# Mutational analysis of a nanobody designed against a DUF1805 protein

The target was a DUF1805 domain-containing protein from Methanosarcinales.

Target sequence: MKIRLSGGEAHCYLIPIEPAPLIVIAARRGFVMCGYLDMRAVEEMGVAAAKVRGVHSFNDVLNAQIVEATSCARQMGVSVGMRGKDALERMC

Starting nanobody, numbered sequentially rather than by an antibody scheme: EVQLVESGGGLVQTGDSLRLSCAASGSLSIILISAWFRQAPGKQRELVARVTILGGTKYADFAKVRFTISRDTAKQTVYLQMSSLRPEDTAVYYCAVLDIFGLYWGQGTQVTVSS

Modelled complex:
């Protein structure tokens, strides 16, 4: 599924697993992902990524607050407490 | 179990080109990031290049002009085109893939550049 942000397109992916779906929304330079995201792995790869928790839909991810972000994402202006949509705009 | 397998390494001369390939031995899910790292003897492993699912690339400073990362999503394959090779490029080159479920590493392929 594709959505339009101010800075470009984002692509949304959902895998329906239990107890909560695995959800990622990717912009051109990085992504926001649900609580399944392994922050150490993405930090070691040097990628721009940020985590949200307690999400069950794409809208949930867009409206949730970032709880963790990689160094690369923070250099792009992503910060903890930012809404997922705003974080994605930084990573377009 | 999915394994990443690198190929295309070897012994070459200064100024030569090489193309490294990395293929998955099984089915990966949604691939978020594909990357190449390298490690020379006695040095820490360092990023060479990576590409995101939407095509965003990042290169280490030493690679920006001489190396190109690309991928073939249908074949689950990532490539590193290396040009104008130098002795300091001598290293083991590792493929890394982050799919939606986790991070996978290849075993590495040796690249040796003689003067």
């Amino acid at each position: 599924m594709k959505i339009r942000l101010s800075g470009g397109e984002a692509h949304c992916y959902l895998i329906p697993i239990e107890p909560a779906p695995l959800i990622v929304i990717a912009a051109r330079r990085g992504f926001v992902m649900c609580g399944y995201l392994d922050m150490r792995a993405v930090e070691e790869m040097g990628v721009a990524a940020a985590k949200v928790r307690g999400v069950h839909s794409f809208n949930d991810v867009l409206n949730a607050q970032i709880v963790e972000a990689t160094s690369c994402a923070r250099q792009m202006g992503v910060s903890v407490g930012m809404r997922g949509k705003d974080a994605l705009e930084r990573m377009c | 179990e999915v394994q990443l397998v690198e190929s295309g390494g070897g012994l070459v001369q200064t100024g030569d080109s090489l193309r490294l390939s990395c293929a998955a031995s099984g089915s990966l899910s949604i691939i978020l990031i594909s990357a190449w790292f390298r490690q020379a003897p006695g040095k820490q492993r360092e990023l060479v290049a990576r590409v995101t699912i939407l095509g965003g690339t990042k290169y280490a400073d030493f690679a920006k002009v001489r190396f190109t990362i690309s991928r073939d999503t249908a074949k689950q394959t990532v490539y590193l085109q290396m040009s104008s090779l130098r002795p300091e490029d001598t290293a083991v080159y590792y493929c890394a893939v982050l799919d939606i479920f986790g991070l996978y590493w290849g075993q590495g392929t040796q690249v040796t550049v003689s003067s």

All structures and outcomes described here were computed predictions, and none was measured in the laboratory.

1. With Ile33Pro/Gly55Ser applied, predicted binding was greatly reduced, and the starting nanobody remained the working design. In CDR1, Ile33 had rested against the target's Phe31, Met45 and Val47, while Gly55 in CDR2 had only grazed target Arg28. The mutant could not be placed reliably on the target. Proline restricts the backbone and serine tolerates fewer conformations than glycine, so either mutation might have distorted its loop.

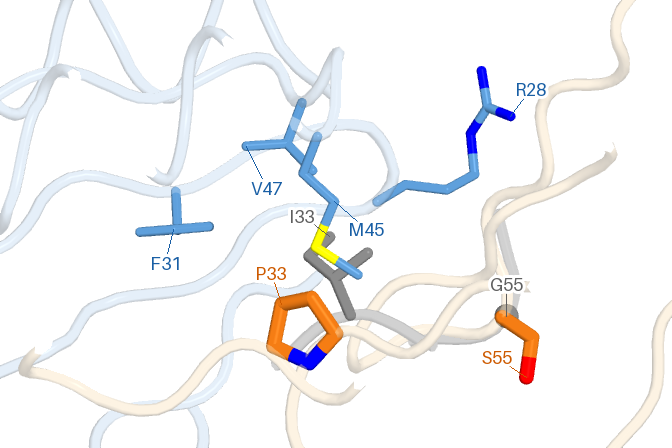
Ile33Pro/Gly55Ser near target Arg28, Phe31, Met45 and Val47, with old side chains in gray, new ones in orange and target residues in blue. Only one of the repeated predictions is pictured each time, with dashes for its possible hydrogen bonds; a bond that most other predictions lack is treated as absent in the text.

2. Versus the working design, the Ala96Leu mutant was predicted to bind far more weakly and was set aside. Ala96, at the base of CDR3, had lightly touched Met45 on a target helix. No dependable pose emerged with leucine, suggesting that there was too little room for a larger side chain.

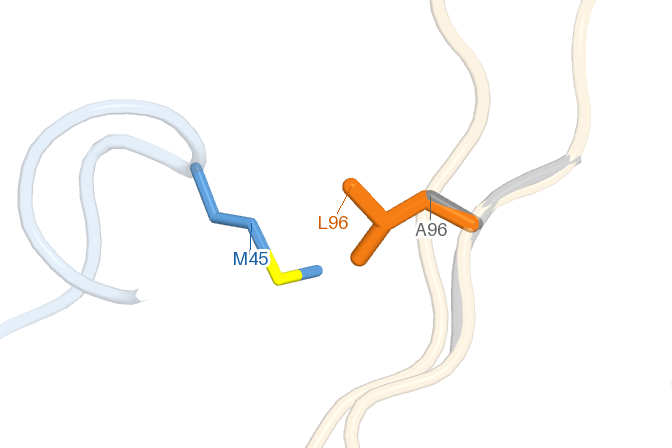
Ala96Leu beside target Met45, with the mutant superimposed on the earlier design's pose.

3. The modeled complex suggested that Ile30Val/Gly56Arg greatly loosened binding, and the pair was not kept. Ile30 in CDR1 had lain against Tyr13 and Ile15 on a target strand, and Gly56 in CDR2 had brushed target Arg28. The mutant's position was uncertain. Valine might have lost hydrophobic contact, or the new arginine might have been repelled by Arg28.

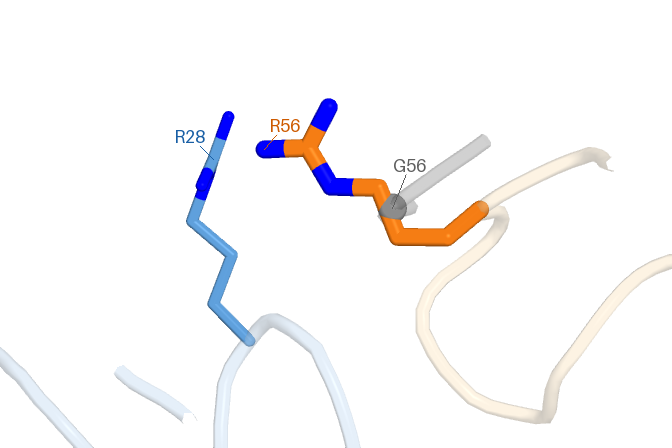
Gly56Arg beside target Arg28.

4. With Ile30Trp/Lys58Phe applied, binding was expected to fall sharply, and the working design was unchanged. Tryptophan replaced the isoleucine lying on target Tyr13 and Ile15, while phenylalanine replaced a CDR2 lysine that scarcely reached target Gly46 and Cys72. No credible arrangement was found. Crowding by either aromatic side chain was plausible, but their effects could not be separated.

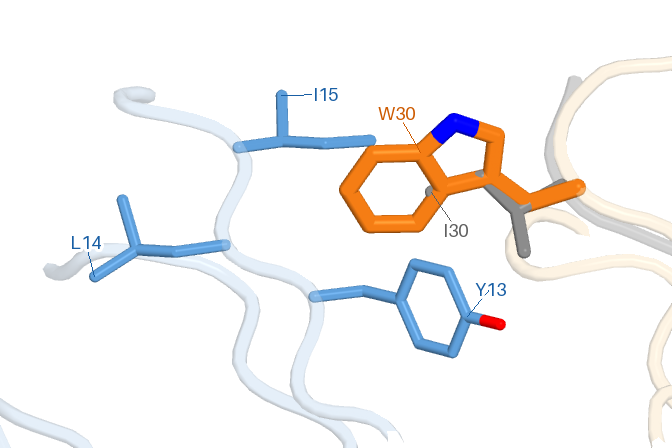
Ile30Trp with target Tyr13, Leu14 and Ile15.

5. The Thr52Asn/Gly55Val mutant was predicted to be a much weaker binder than the working design and was discarded. Thr52 in CDR2 had formed a hydrogen bond to the backbone of target Arg28 and leaned on Arg29, with Gly55 at the edge of the same target loop. The mutant had no well-defined pose. Asparagine offers different hydrogen-bonding geometry, and branched valine could have strained a turn suited to glycine.

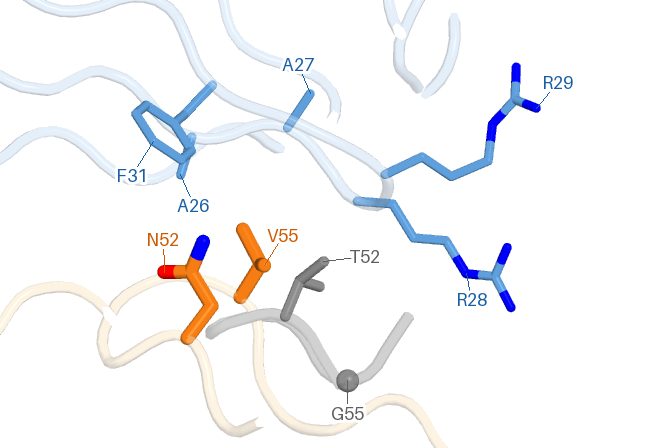
Thr52Asn/Gly55Val with target Ala26, Ala27, Arg28, Arg29 and Phe31.

6. Modeling suggested that Leu32Phe loosened binding severely, so leucine was retained. This CDR1 residue had fitted against Val24 and Phe31 on the target's strands, and with phenylalanine the complex could not be modeled reliably. Since both residues are hydrophobic, the size and rigidity of the ring were the likelier obstacles.

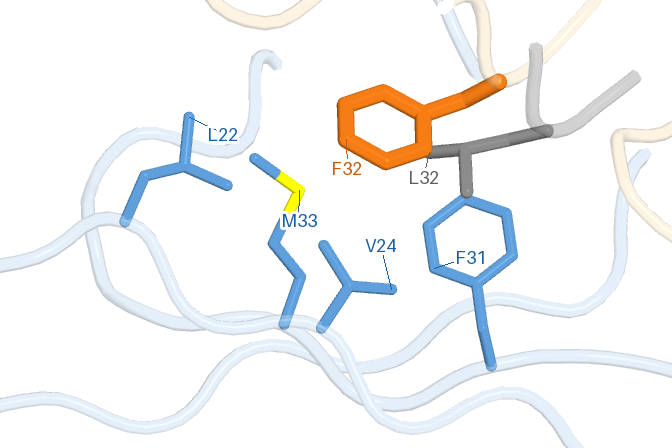
Leu32Phe with target Leu22, Val24, Phe31 and Met33.

7. With Ala35Gly/Gly56Asp applied, predicted binding was enhanced, and this mutant became the working design. Where Gly56 had hardly touched the target, aspartate formed a salt bridge with Arg28 and lay against both Arg28 and Arg29. In CDR1, Gly35 gave up alanine's faint contact with target Met45, and nearby Ile33 lost contact with target Phe31. An acidic side chain beside a basic loop offered a natural explanation, although this mutant alone could not apportion the gain.

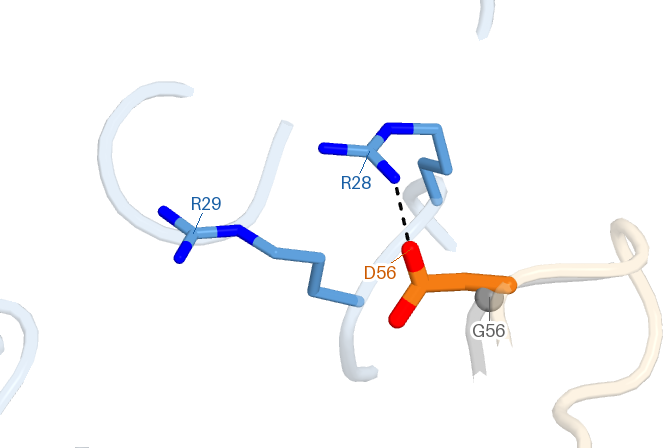
Gly56Asp with target Arg28 and Arg29.

8. Versus the working design, Phe101Leu was predicted to bind about equally well and was not adopted. Phe101 in CDR3 had covered target Ile15 and Leu22, whereas leucine only skimmed Leu22. The ring's additional contact therefore appeared dispensable in this background.

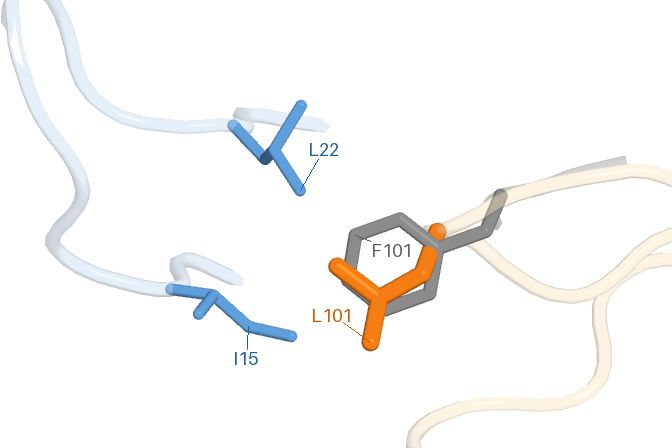
Phe101Leu with target Ile15 and Leu22.

9. The model suggested that Leu54Lys/Ala96Leu greatly loosened binding, and neither mutation was carried forward. Leu54 in CDR2 had nestled against target His11, Ala27 and Arg28, and Ala96 had just reached target Met45. The mutant found no convincing position. Lysine brought positive charge near Arg28, but Ala96Leu had already been damaging by itself and might have accounted for the entire loss.

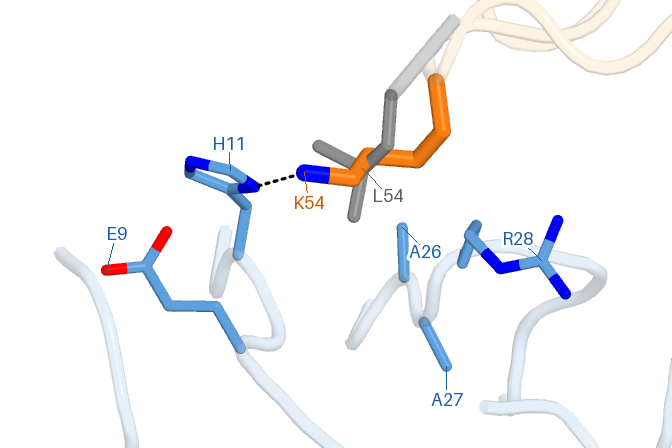
Leu54Lys with target Glu9, His11, Ala26, Ala27 and Arg28.

10. With Ile30Leu/Ile100Val applied, binding was predicted to strengthen, and the mutant became the working design. Leu30 kept contact with target Tyr13 but released Ile15. In CDR3, Ile100 had touched target Ile15, Leu22 and Val24, whereas the shorter valine met Leu22 and Met33. Elsewhere, binder Leu54, Ala96 and Phe101 settled against target Ala26, Met45 and Ile17, respectively. Binder Thr52 lost its hydrogen bond to the Arg28 backbone, Leu54 no longer lay against Arg28, and Leu98 left target Phe31. These scattered changes suggested that the nanobody had shifted to a better fit, which could not be credited to either mutation alone.

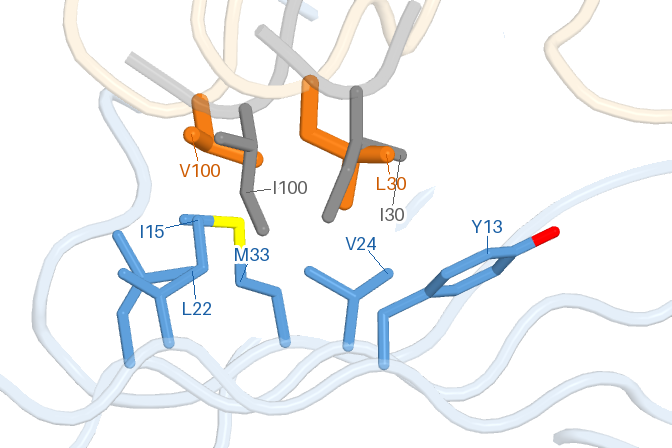
Ile30Leu/Ile100Val with target Tyr13, Ile15, Leu22, Val24 and Met33.

11. Versus the working design, the Asp56Gly mutant was predicted to be the weaker binder, so aspartate stayed. Returning to glycine removed the salt bridge with target Arg28 and the contact with Arg29, leaving only a marginal touch on Arg28. This reversion isolated a benefit from Asp56, probably arising from its complementary charge.

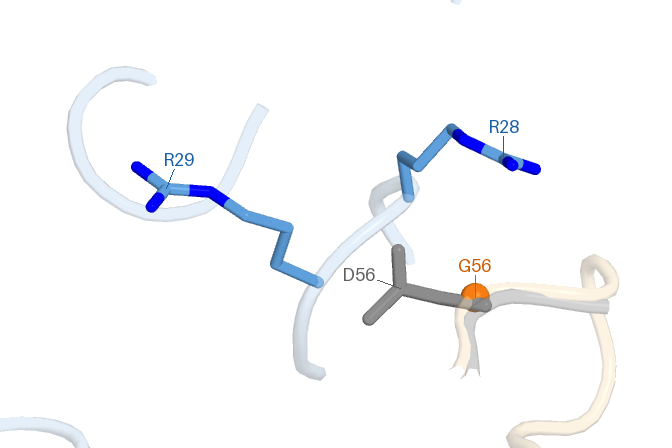
Asp56Gly with target Arg28 and Arg29.

12. The modeled complex suggested that Asp56Glu left binding essentially unchanged, and the working design kept aspartate. Glutamate likewise paired with target Arg28 and rested against Arg29. Negative charge seemed to matter more than exact length, perhaps because a flexible arginine could adjust to either partner.

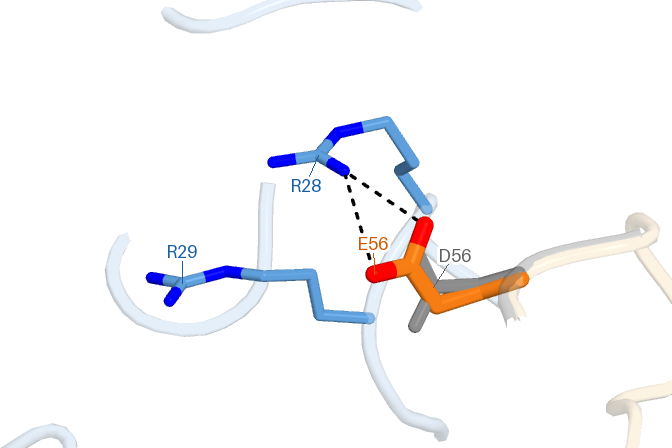
Asp56Glu with target Arg28 and Arg29.

13. With Leu103Ser applied, predicted binding was roughly maintained, and the mutation was not taken forward. Leu103 in CDR3 had lain on Ala41 and Met45 of the target helix, whereas serine barely reached Ala41. Meanwhile, binder Phe101 regained contact with target Ile15. Either the leucine contributed little or this adjustment offset its loss.

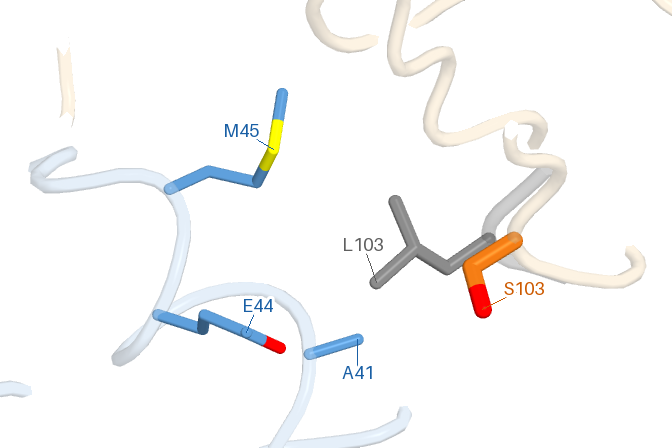
Leu103Ser with target Ala41, Glu44 and Met45.

14. The Val100Leu mutant was expected to bind far more weakly than the working design and was rejected. Valine had contacted target Leu22 and Met33, but leucine lay on Ile15 and Leu22, much as isoleucine had done. Binder Phe101 lost target Ile17, while Arg50 and Thr52 gained contact with target Val47, and Leu54 with Arg28. These gains evidently did not compensate. The compact valine appeared to allow a seating near Met33 that neither larger residue achieved.

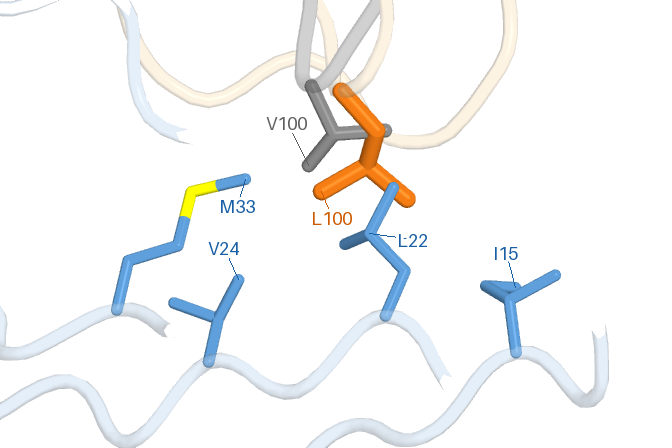
Val100Leu with target Ile15, Leu22, Val24 and Met33.

15. Modeling suggested that Leu30Tyr greatly loosened binding, and leucine was kept. Tyrosine preserved the contact with target Tyr13 and extended to Ile15. Binder Thr52 recovered its hydrogen bond to the Arg28 backbone, while Leu54 and Phe101 returned to target Arg28 and Ile15. However, Leu54 lost Ala26, Val100 lost Met33, and Phe101 lost Ile17. The ring seemed to undo much of the shift seen in mutant 10, so wider local contact may have come at the expense of overall fit.

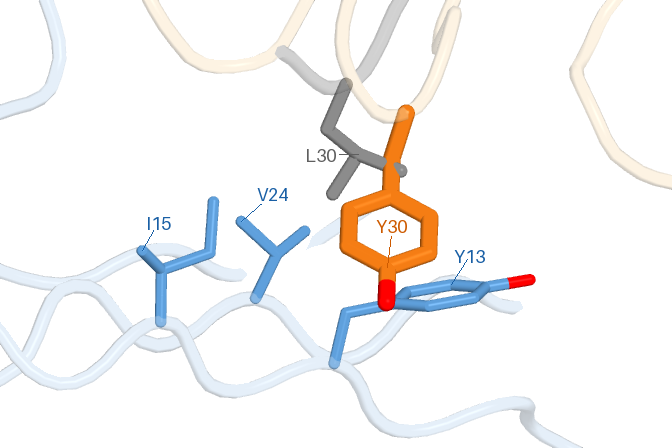
Leu30Tyr with target Tyr13, Ile15 and Val24.

16. With Gly35Glu/Ala96Val applied, predicted binding was reduced, and the working design stood. Glu35 pressed against target Met45, which glycine had scarcely touched, while Val96 made less contact with it than alanine had. Framework Phe37 also lost Met45, framework Arg45 lost its salt bridge to target Glu44, and Asp56 separated from target Arg29. A carboxylate against the hydrophobic methionine, added bulk at position 96, or both might have unsettled the interface.

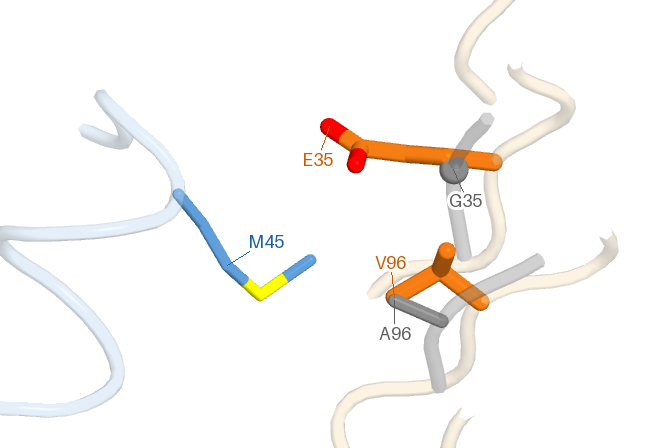
Gly35Glu/Ala96Val with target Met45.

17. Versus the working design, the Ile33Val mutant was predicted to be the stronger binder and was adopted. In that design Ile33 had touched target Phe31, Met45 and Val47, whereas valine retained only Met45 and Val47. The contacts did not explain the gain, although removing a methyl group might have eased crowding while preserving a branched hydrophobic side chain.

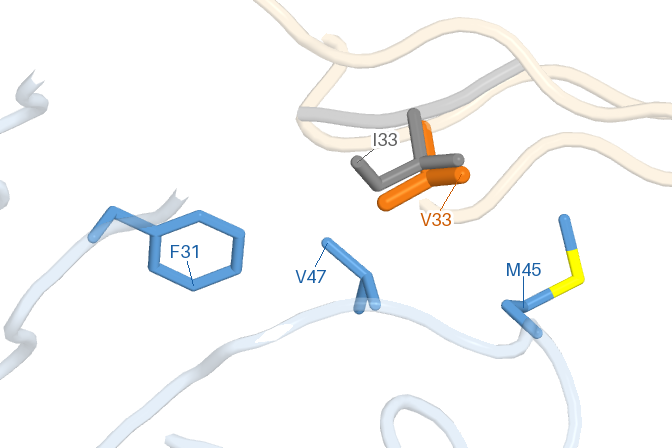
Ile33Val with target Phe31, Met45 and Val47.

The best design overall carried Ile30Leu/Ile33Val/Ala35Gly/Gly56Asp/Ile100Val. It was predicted to bind far better than the starting nanobody, and its interface was modeled with confidence.

Final sequence: EVQLVESGGGLVQTGDSLRLSCAASGSLSLILVSGWFRQAPGKQRELVARVTILGDTKYADFAKVRFTISRDTAKQTVYLQMSSLRPEDTAVYYCAVLDVFGLYWGQGTQVTVSS

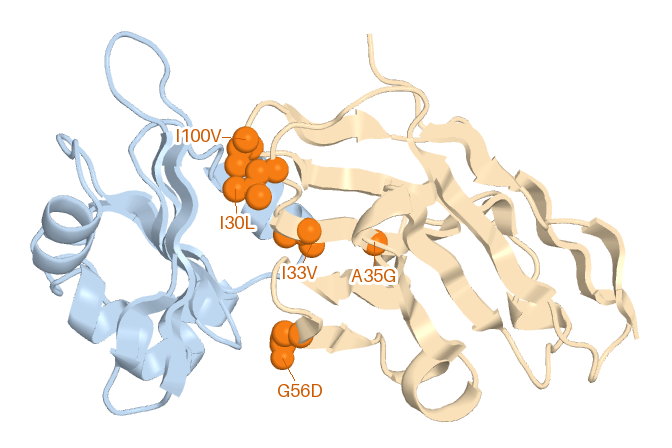
The final complex, with the target in pale blue, the nanobody in pale orange and side chains that differ from the start as orange spheres.

Taken together, the predictions favored modestly sized aliphatic side chains against the target's strands: binder Leu30 on Tyr13, Leu32 on Val24 and Phe31, and Val100 on Leu22 and Met33. Leu54 also lay on these strands, at His11, Ala26 and Ala27, although it was never varied alone. Around target Met45, the favored design had small residues, namely Val33, Ala96 and Gly35, the last of which was never shown to help independently. At the target's Arg28 and Arg29, the predictions favored an acidic residue at binder position 56, with aspartate and glutamate serving about equally.

The final model also contained a salt bridge from binder Arg45 to target Glu44 and a hydrogen bond from binder Arg50 to the backbone of target Gly46, neither of which was tested directly. Binder positions 101 and 103 were more permissive, accepting leucine and serine, respectively. The predictions argued most clearly against tyrosine at binder position 30, phenylalanine at 32, leucine at 96 or 100, and loss of the charge at 56. Proline at 33, replacement of Gly55 and positive charge near target Arg28 also warranted caution, though each was tried only alongside another mutation. Overall, the models favored a compact hydrophobic fit and a complementary charge over added bulk.